Client: My target is a RelE/ParE family toxin from a type II toxin-antitoxin system of Verrucomicrobiota. Its sequence is: MREIVFYESDLGNKPVEEFLDNLDPAPRAKVVRTLELLRAQHIVPSKFWQKLSGTNLWELRVEYAGNIYRLLAATAKGNRVILVHGFQKKSQKTPRQDMEIAEQRQKGYLQTHGYL

My starting binder is an antibody Fv: VH: EVQLQESGPSLVKPSQTLSLTCSVTGDSITSDYWSWIRKFPGNKLEYMGYINYNGSTRYHPSLKSRISITRDTSKNQHYLQLSSVTTEDTATYYCANRGFDYWGEGTLVTVSA VL: DIVLTQSPATLSVTPGDSVSLSCRASQSVIADLHWYQQKSHESPRLLIKYASIRTSGIPSRFSGSGSGTDFTLSINSVETEDFGMYFCQQINKFPATFGGGTKLEIK

Modelled complex:
């Protein structure tokens, strides 16, 4: 089983939690259910959970009513999945700006928690 | 709904200690981080520090020798103390939650001889 | 401390105009930047969190963009209630810091 961790800034803010809280109830519920699948199941279909080529990041992809909700995550020791960035985009590719946000948060998390 | 209210004296003499209370309703102060912010004449905002849900604190380095943030969980209040004040500490003082989506009304404190 | 520089200091506009307010950070704050409106004798009102997320109840004419060091608050078709002070705040590194503000005023 995976441990789902929400990234926390130096000030204790959790930007992915804020992203989820701003979603309408129905898409939020589907994202939360998909996160529960990621937490509990050994094998998750690649449609929902993919490593992004050329990075150390993974993406949880959730579709609802024609919209695509994306959570970028880092992985760490102990089967931890650290949710570092959430966004909603219609494009097929993860935008460079969102990738850079996620990579900087990943770096900050690993520096603070080390390679536990 | 979460509501915050600052209270305390509006006039403090130089060299004294400024003491303010933030009263929180609609949530427990042990469920969040709580911050103090002040706004100087001329619209300059300064973040002063916070007290987190377990009572630990972190203060702006420029204030570290003069500031104390404490709490009373039974009253659901947190407190700001700023010692050795000067006229440069004249400001409107606010409390806010971690997300900064809830702010108190603010209280003007004037430091004057 | 991370310094936030807001420009311009004052914007004078007619209702219906569209405007952009700039906030520049002295080092990267990633996307950990909030925007506030503050009217006279009121507390700051959180408009945009994390550079681009509109707070509940904020009109869609407000939008935020940017990452790293350069951030913009846009107001499409300014309304009379939008006049007042606008501040940016970084929440990436302690201590949180605020910009000097932009005053939006009627022409």
């Amino acid at each position: 089983m995976r441990e789902i961790v929400f990234y926390e800034s130096d000030l204790g803010n959790k930007p992915v939690e804020e992203f989820l809280d701003n979603l309408d109830p129905a898409p939020r519920a589907k994202v939360v259910r998909t996160l529960e699948l990621l937490r509990a199941q050994h094998i998750v279909p690649s449609k929902f959970w993919q490593k992004l080529s050329g990075t150390n990041l993974w993406e949880l992809r959730v579709e609802y009513a024609g919209n695509i909700y994306r959570l970028l995550a880092a992985t760490a020791k102990g089967n931890r999945v650290i949710l570092v960035h959430g966004f909603q985009k219609k494009s097929q590719k993860t935008p460079r700006q969102d990738m850079e946000i996620a990579e900087q948060r990943q770096k900050g998390y690993l520096q603070t928690h080390g390679y536990l | 709904e979460v509501q915050l209210q600052e209270s305390g004296p509006s006039l403090v003499k130089p060299s004294q200690t400024l003491s303010l209370t933030c009263s929180v309703t609609g949530d427990s102060i042990t469920s969040d981080y709580w911050s103090w912010i002040r706004k100087f004449p001329g619209n300059k905002l300064e973040y002063m520090g916070y007290i987190n849900y377990n009572g630990s604190t972190r203060y702006h380095p420029s204030l570290k020798s003069r500031i104390s943030i404490t709490r009373d969980t039974s009253k659901n209040q947190h407190y700001l103390q700023l010692s050795s004040v000067t006229t440069e500490d004249t400001a409107t003082y606010y409390c806010a939650n971690r997300g900064f989506d809830y702010w108190g009304e603010g209280t003007l404190v004037t430091v004057s001889a | 401390d991370i310094v936030l520089t807001q420009s311009p200091a004052t914007l004078s506009v007619t209702p219906g105009d569209s405007v952009s307010l700039s906030c520049r950070a002295s080092q990267s704050v990633i996307a950990d930047l909030h925007w506030y409106q503050q009217k006279s004798h009121e507390s700051p009102r959180l408009l945009i969190k994390y550079a681009s997320i509109r707070t509940s109840g904020i009109p869609s004419r407000f939008s935020g963009s940017g990452s790293g060091t350069d951030f913009t608050l846009s107001i499409n078709s300014v309304e009379t209630e939008d006049f007042g002070m606008y501040f940016c705040q970084q929440i990436n590194k302690f201590p949180a810091t605020f910009g000097g503000g932009t005053k939006l005023e009627i022409k």

Where does it sit?

Consultant: Numbering sequentially along each chain, it covers the target's loop around Leu11, the adjoining helix bearing Glu18 and Asn22, and another helix bearing Ile101 and Arg105. All structures and binding changes here are computed predictions, unconfirmed by measurement.

Client: Light-chain Ala31, in CDR-L1, rests against target Ile101. Does A31R weaken or strengthen the grip?

Consultant: It is predicted to weaken it, so the start remains the working design. No reliable pose emerges, but arginine may be too long here, or repelled by target Arg105.

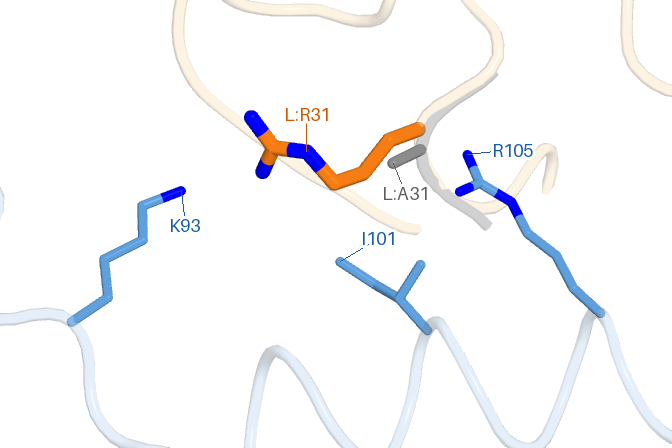
Light-chain A31R near target Ile101 and Arg105, with the old side chain gray, the new one orange and target residues blue. Here and below, any dashes link polar atoms that lie close in one sampled model; the text follows the consensus of the predictions, so the two can differ.

Client: Heavy-chain Gly99, in CDR-H3, grazes target Asn13. Is G99L a gain-of-affinity mutation?

Consultant: No, predicted affinity falls sharply, and glycine stays. The binder's placement becomes uncertain; a bulky, greasy side chain probably suits this polar spot poorly.

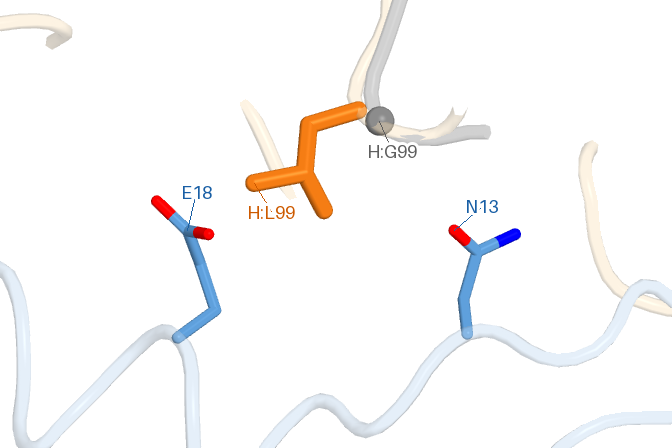
Heavy-chain G99L near target Asn13 and Glu18.

Client: Light-chain Tyr50 lies against target Pro15 and Glu18, while light-chain Phe94 touches target Leu11 and hydrogen-bonds through its backbone to Asp10. Would Y50H with F94L strengthen the grip?

Consultant: No, the modelled grip is far weaker, so both are dropped. There is no dependable pose. Lost aromatic surface may be responsible, though neither mutation can be singled out.

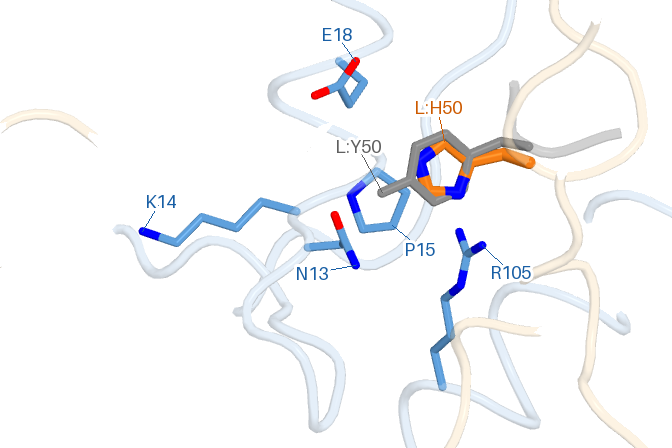
Light-chain Y50H near target Pro15 and Glu18.

Client: Light-chain Ile30 nestles against target Ile101, Gln104 and Arg105. Is binding lost with I30V?

Consultant: Yes, predicted binding declines, so isoleucine stays. The new contacts are uncertain, but valine, one carbon smaller, may cover this helix less well.

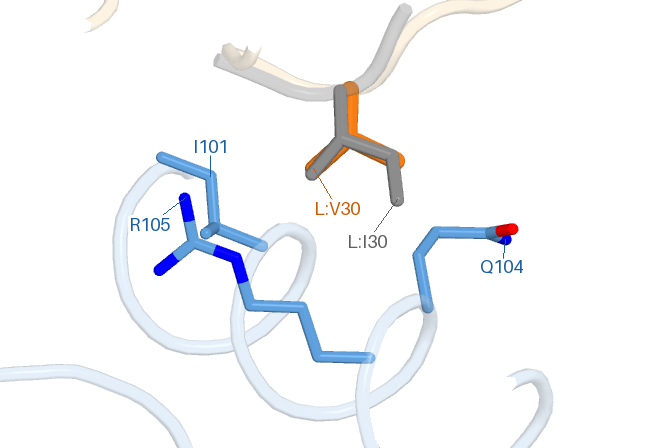
Light-chain I30V near target Ile101, Gln104 and Arg105.

Client: This step pairs heavy-chain G99N with light-chain A31N, where glycine grazes target Asn13 and alanine touches target Ile101. Does that weaken or strengthen the grip?

Consultant: It strengthens it in the predictions, and both enter the working design. Heavy-chain Asn99 hydrogen-bonds to target Glu18. Light-chain Asn31 still touches target Ile101 and adds a hydrogen bond to Arg105. Elsewhere, the light chain gains a bond to target Gln104 and releases Gln97. Compact, neutral amides plausibly suit these charged partners, but the credit belongs to the pair.

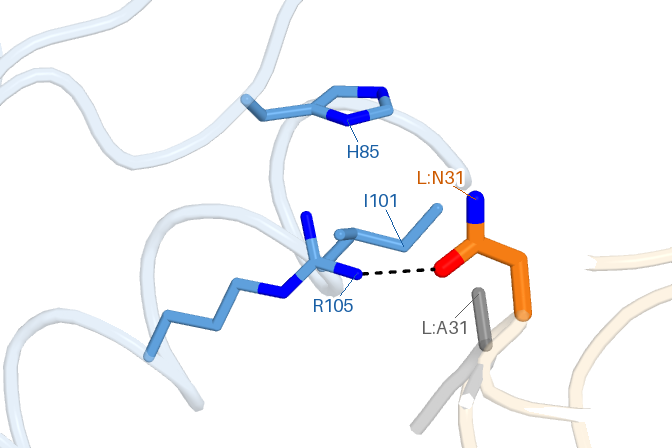
Light-chain A31N near target His85, Ile101 and Arg105.

Client: Light-chain Ile53, in CDR-L2, leans on target Asn22. Does I53L gain affinity?

Consultant: Yes, computed affinity improves, and leucine is kept. It touches the same residue, so the contacts don't explain the gain; its different branching may fit the helix better.

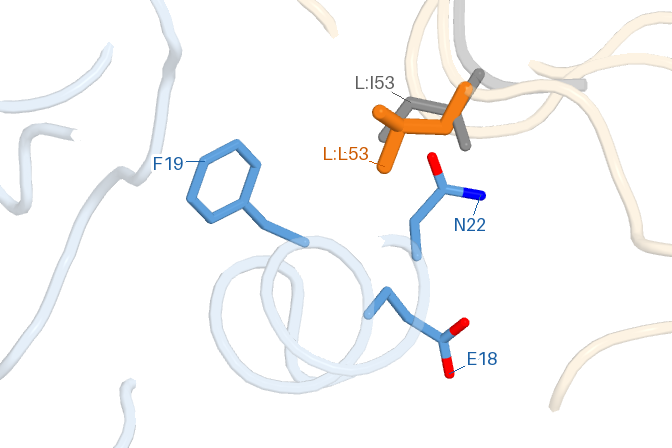
Light-chain I53L near target Glu18, Phe19 and Asn22.

Client: Heavy-chain Arg98, in CDR-H3, lies against target Gly12 and Asn13 and hydrogen-bonds to both. Would R98N strengthen the grip?

Consultant: Yes, stronger binding is predicted, and it is carried forward. Asparagine retains only the bond to target Gly12's backbone, but the light chain gains contacts with target Asn13, Phe19 and Gln97. A shorter, neutral residue may let the binder settle while removing a positive charge near target Lys14.

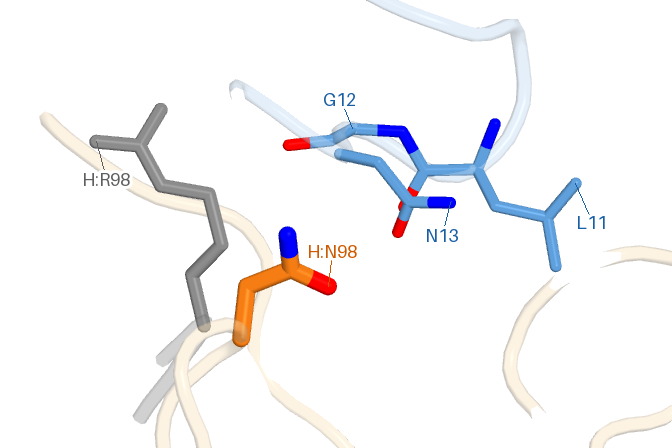
Heavy-chain R98N near target Gly12 and Asn13.

Client: Heavy-chain Tyr33, in CDR-H1, now covers target Leu11 and Gly12. Is binding lost with Y33M?

Consultant: Yes, predicted binding declines steeply, so tyrosine stays. Methionine only brushes target Leu11, and the light chain loses contacts with target Asn22. In this design, the ring may help seat the binder on the loop.

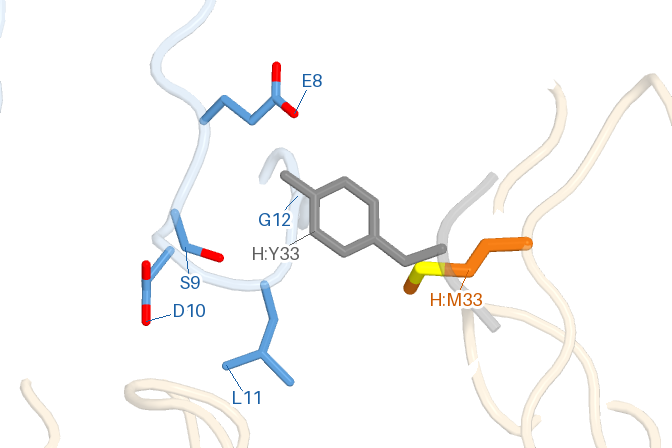
Heavy-chain Y33M near target Leu11 and Gly12.

Client: Take heavy-chain Y33L at that same loop contact, plus light-chain A96L in CDR-L3, where alanine now has no steady target partner. Is the grip weaker or stronger?

Consultant: Much weaker, as modelled, and the pair is set aside. Both leucines merely skim target Leu11, and light-chain Ser67 leaves target Gln97. They apparently fail to replace the ring's packing.

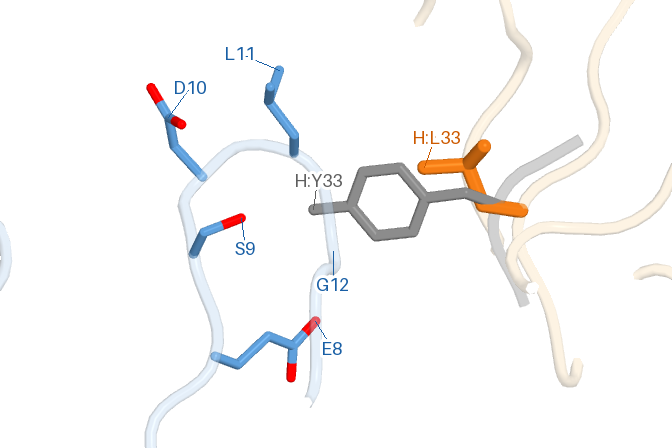
Heavy-chain Y33L near target Leu11 and Gly12.

Client: Is light-chain A96L alone, replacing that unengaged alanine, a gain-of-affinity mutation?

Consultant: No, predicted affinity is essentially unchanged, and the working design stands. Leucine hardly reaches target Leu11. This points to heavy-chain Y33L as the main cost in the previous step.

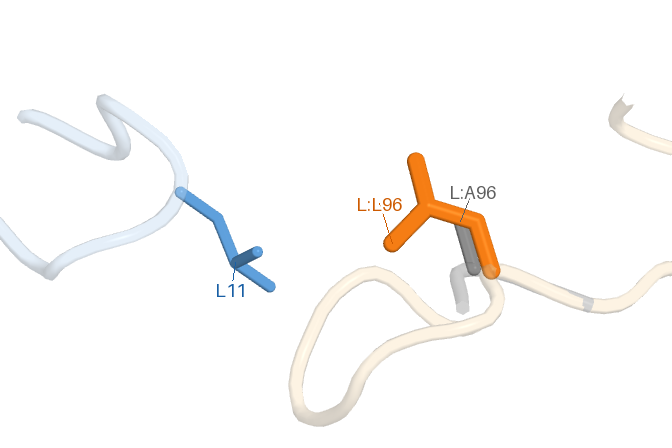
Light-chain A96L near target Leu11.

Client: Light-chain Ile30 still meets target Ile101, Gln104 and Arg105, and light-chain Arg54's backbone hydrogen-bonds to target Asn22. Would I30V with R54G strengthen the grip?

Consultant: No, the computed grip weakens greatly, so neither is kept. Valine touches only target Ile101 and Gln104, while glycine preserves the backbone bond. Valine's smaller size and glycine's flexibility could both contribute.

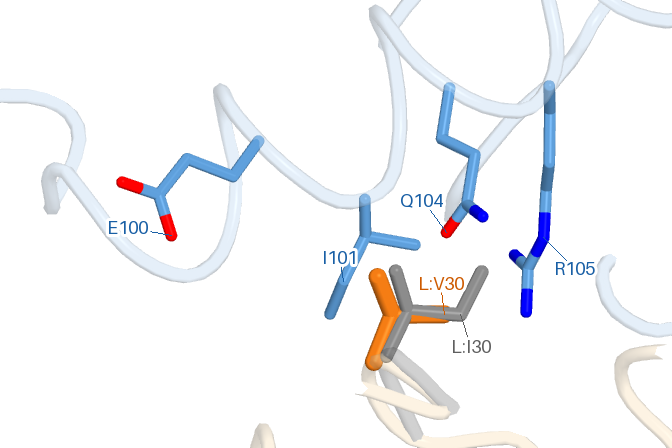
Light-chain I30V near target Ile101, Gln104 and Arg105.

Client: This step combines heavy-chain Y33L and F100K with light-chain L33F and A96L. Of the old residues, only the tyrosine steadily touches the target, at Leu11 and Gly12. Is binding lost?

Consultant: No, a gain is predicted, and all four join the working design. The new leucines just brush target Leu11, and the lysine and phenylalanine have no steady target partner, so contacts don't explain it. Since the two leucines by themselves fare badly, heavy-chain F100K, light-chain L33F or both make the difference, perhaps by reshaping the binding loops or how the chains meet.

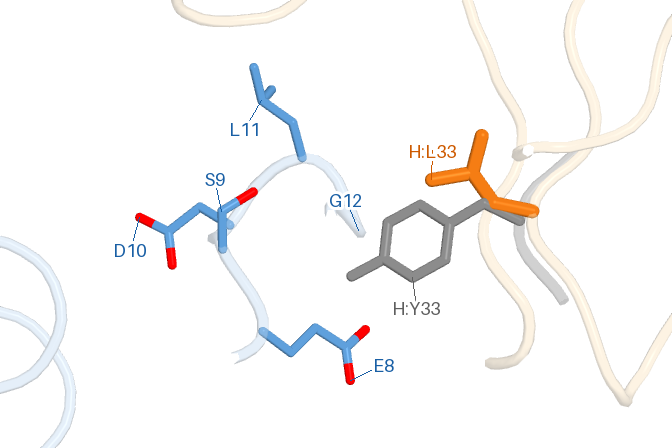
Heavy-chain Y33L beside the target stretch from Glu8 to Gly12.

Client: Heavy-chain Asn99 hydrogen-bonds to target Glu18. Light-chain Tyr50 covers target Pro15 and Glu18 and bonds to Lys14's backbone. Do N99E and Y50R together weaken or strengthen the grip?

Consultant: They are predicted to weaken it severely and are discarded. No trustworthy pose results. Glutamate may repel target Glu18, and arginine may miss the ring's fit against proline, but their effects aren't separated.

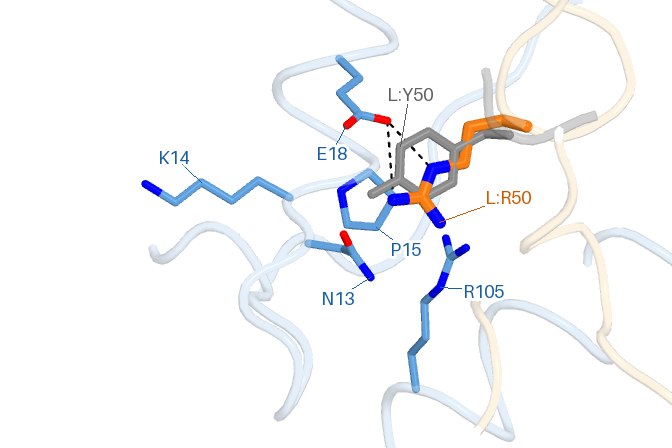
Light-chain Y50R near target Lys14, Pro15 and Glu18.

Client: Back at light-chain Ile30, against target Ile101, Gln104 and Arg105, does I30L gain affinity?

Consultant: No, expected affinity is about the same, so isoleucine stays. Like valine, leucine loses touch with target Arg105, which suggests that side-chain size matters more here than that particular contact.

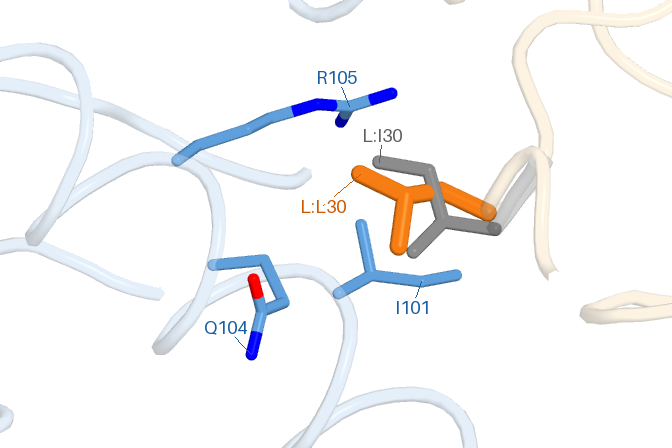
Light-chain I30L near target Ile101, Gln104 and Arg105.

Client: Heavy-chain Leu33 only skims target Leu11. Would L33M strengthen the grip?

Consultant: No, predicted binding stays roughly where it is, and leucine remains. Methionine rests more fully on target Leu11, but extra contact need not mean a better design.

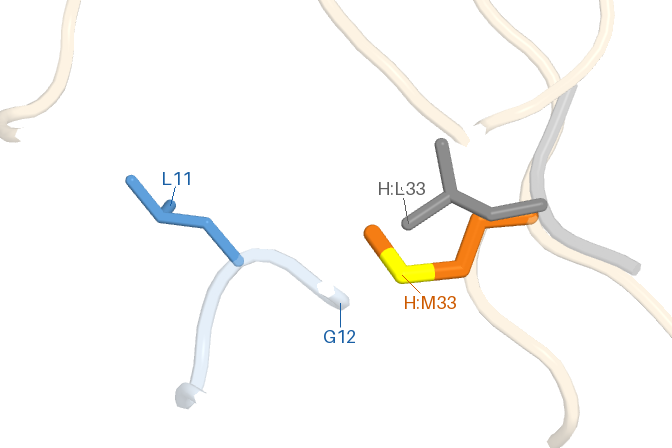
Heavy-chain L33M near target Leu11 and Gly12.

Client: Light-chain Asp32 forms a salt bridge with target Arg105, and light-chain Leu53 lies across target Glu18, Phe19 and Asn22. Is binding lost with D32L plus L53V?

Consultant: Yes, modelled binding drops sharply, so both are rejected. The pose is unreliable, but leucine cannot form that salt bridge and valine has less reach. Either could contribute.

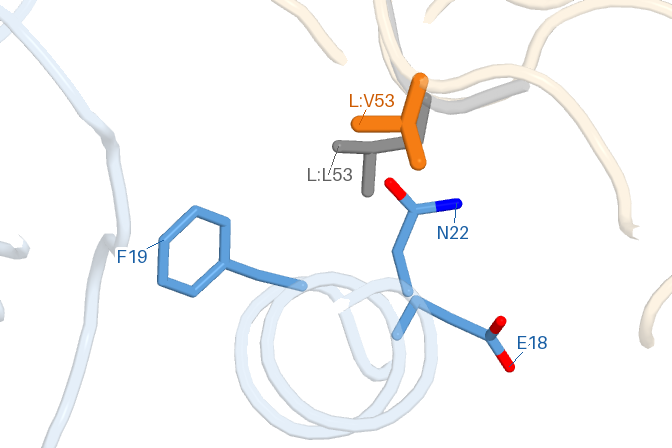
Light-chain L53V, laid onto the earlier design's pose, near target Glu18, Phe19 and Asn22.

Client: Which design is best overall?

Consultant: The working design from the four-mutation step. It carries heavy-chain Y33L, R98N, G99N and F100K, and light-chain A31N, L33F, I53L and A96L. It is predicted to bind far better than the start, with a confidently modelled interface: VH: EVQLQESGPSLVKPSQTLSLTCSVTGDSITSDLWSWIRKFPGNKLEYMGYINYNGSTRYHPSLKSRISITRDTSKNQHYLQLSSVTTEDTATYYCANNNKDYWGEGTLVTVSA VL: DIVLTQSPATLSVTPGDSVSLSCRASQSVINDFHWYQQKSHESPRLLIKYASLRTSGIPSRFSGSGSGTDFTLSINSVETEDFGMYFCQQINKFPLTFGGGTKLEIK

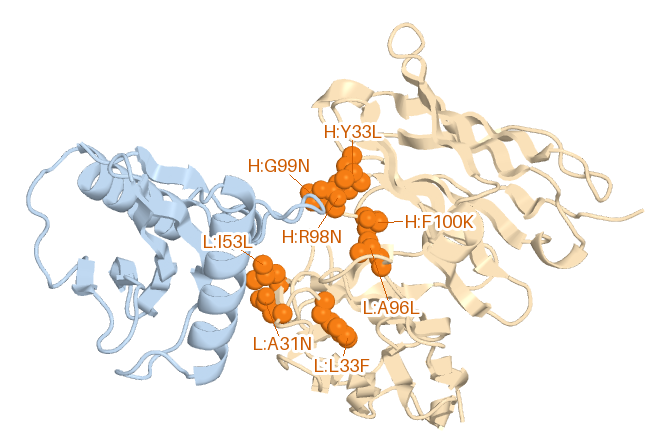
The whole final complex, with the target pale blue, the binder pale orange and side chains that differ from the start as orange spheres.

Client: So what does this target want from a binder?

Consultant: Against the target's Ile101 and Arg105, the predictions favor isoleucine or leucine at light-chain position 30, followed by a hydrogen-bonding Asn31 and an acidic Asp32. Along the target's Glu18 helix, they favor the light chain's salt-bridging Lys49, aromatic Tyr50 and aliphatic Leu53, with heavy-chain Asn99 as a neutral hydrogen-bond donor.

At the target's loop, they favor a small amide at heavy-chain position 98, while light-chain Ile91 and Phe94 supply packing. Heavy-chain Tyr33 gives way successfully only in the company of mutations that make little or no target contact.

They disfavor arginine at light-chain position 31, valine at light-chain position 30 and leucine at heavy-chain position 99. Judging only from paired mutations, they also argue against removing the light chain's contacting aromatic rings or Asp32, and against placing an acid beside target Glu18.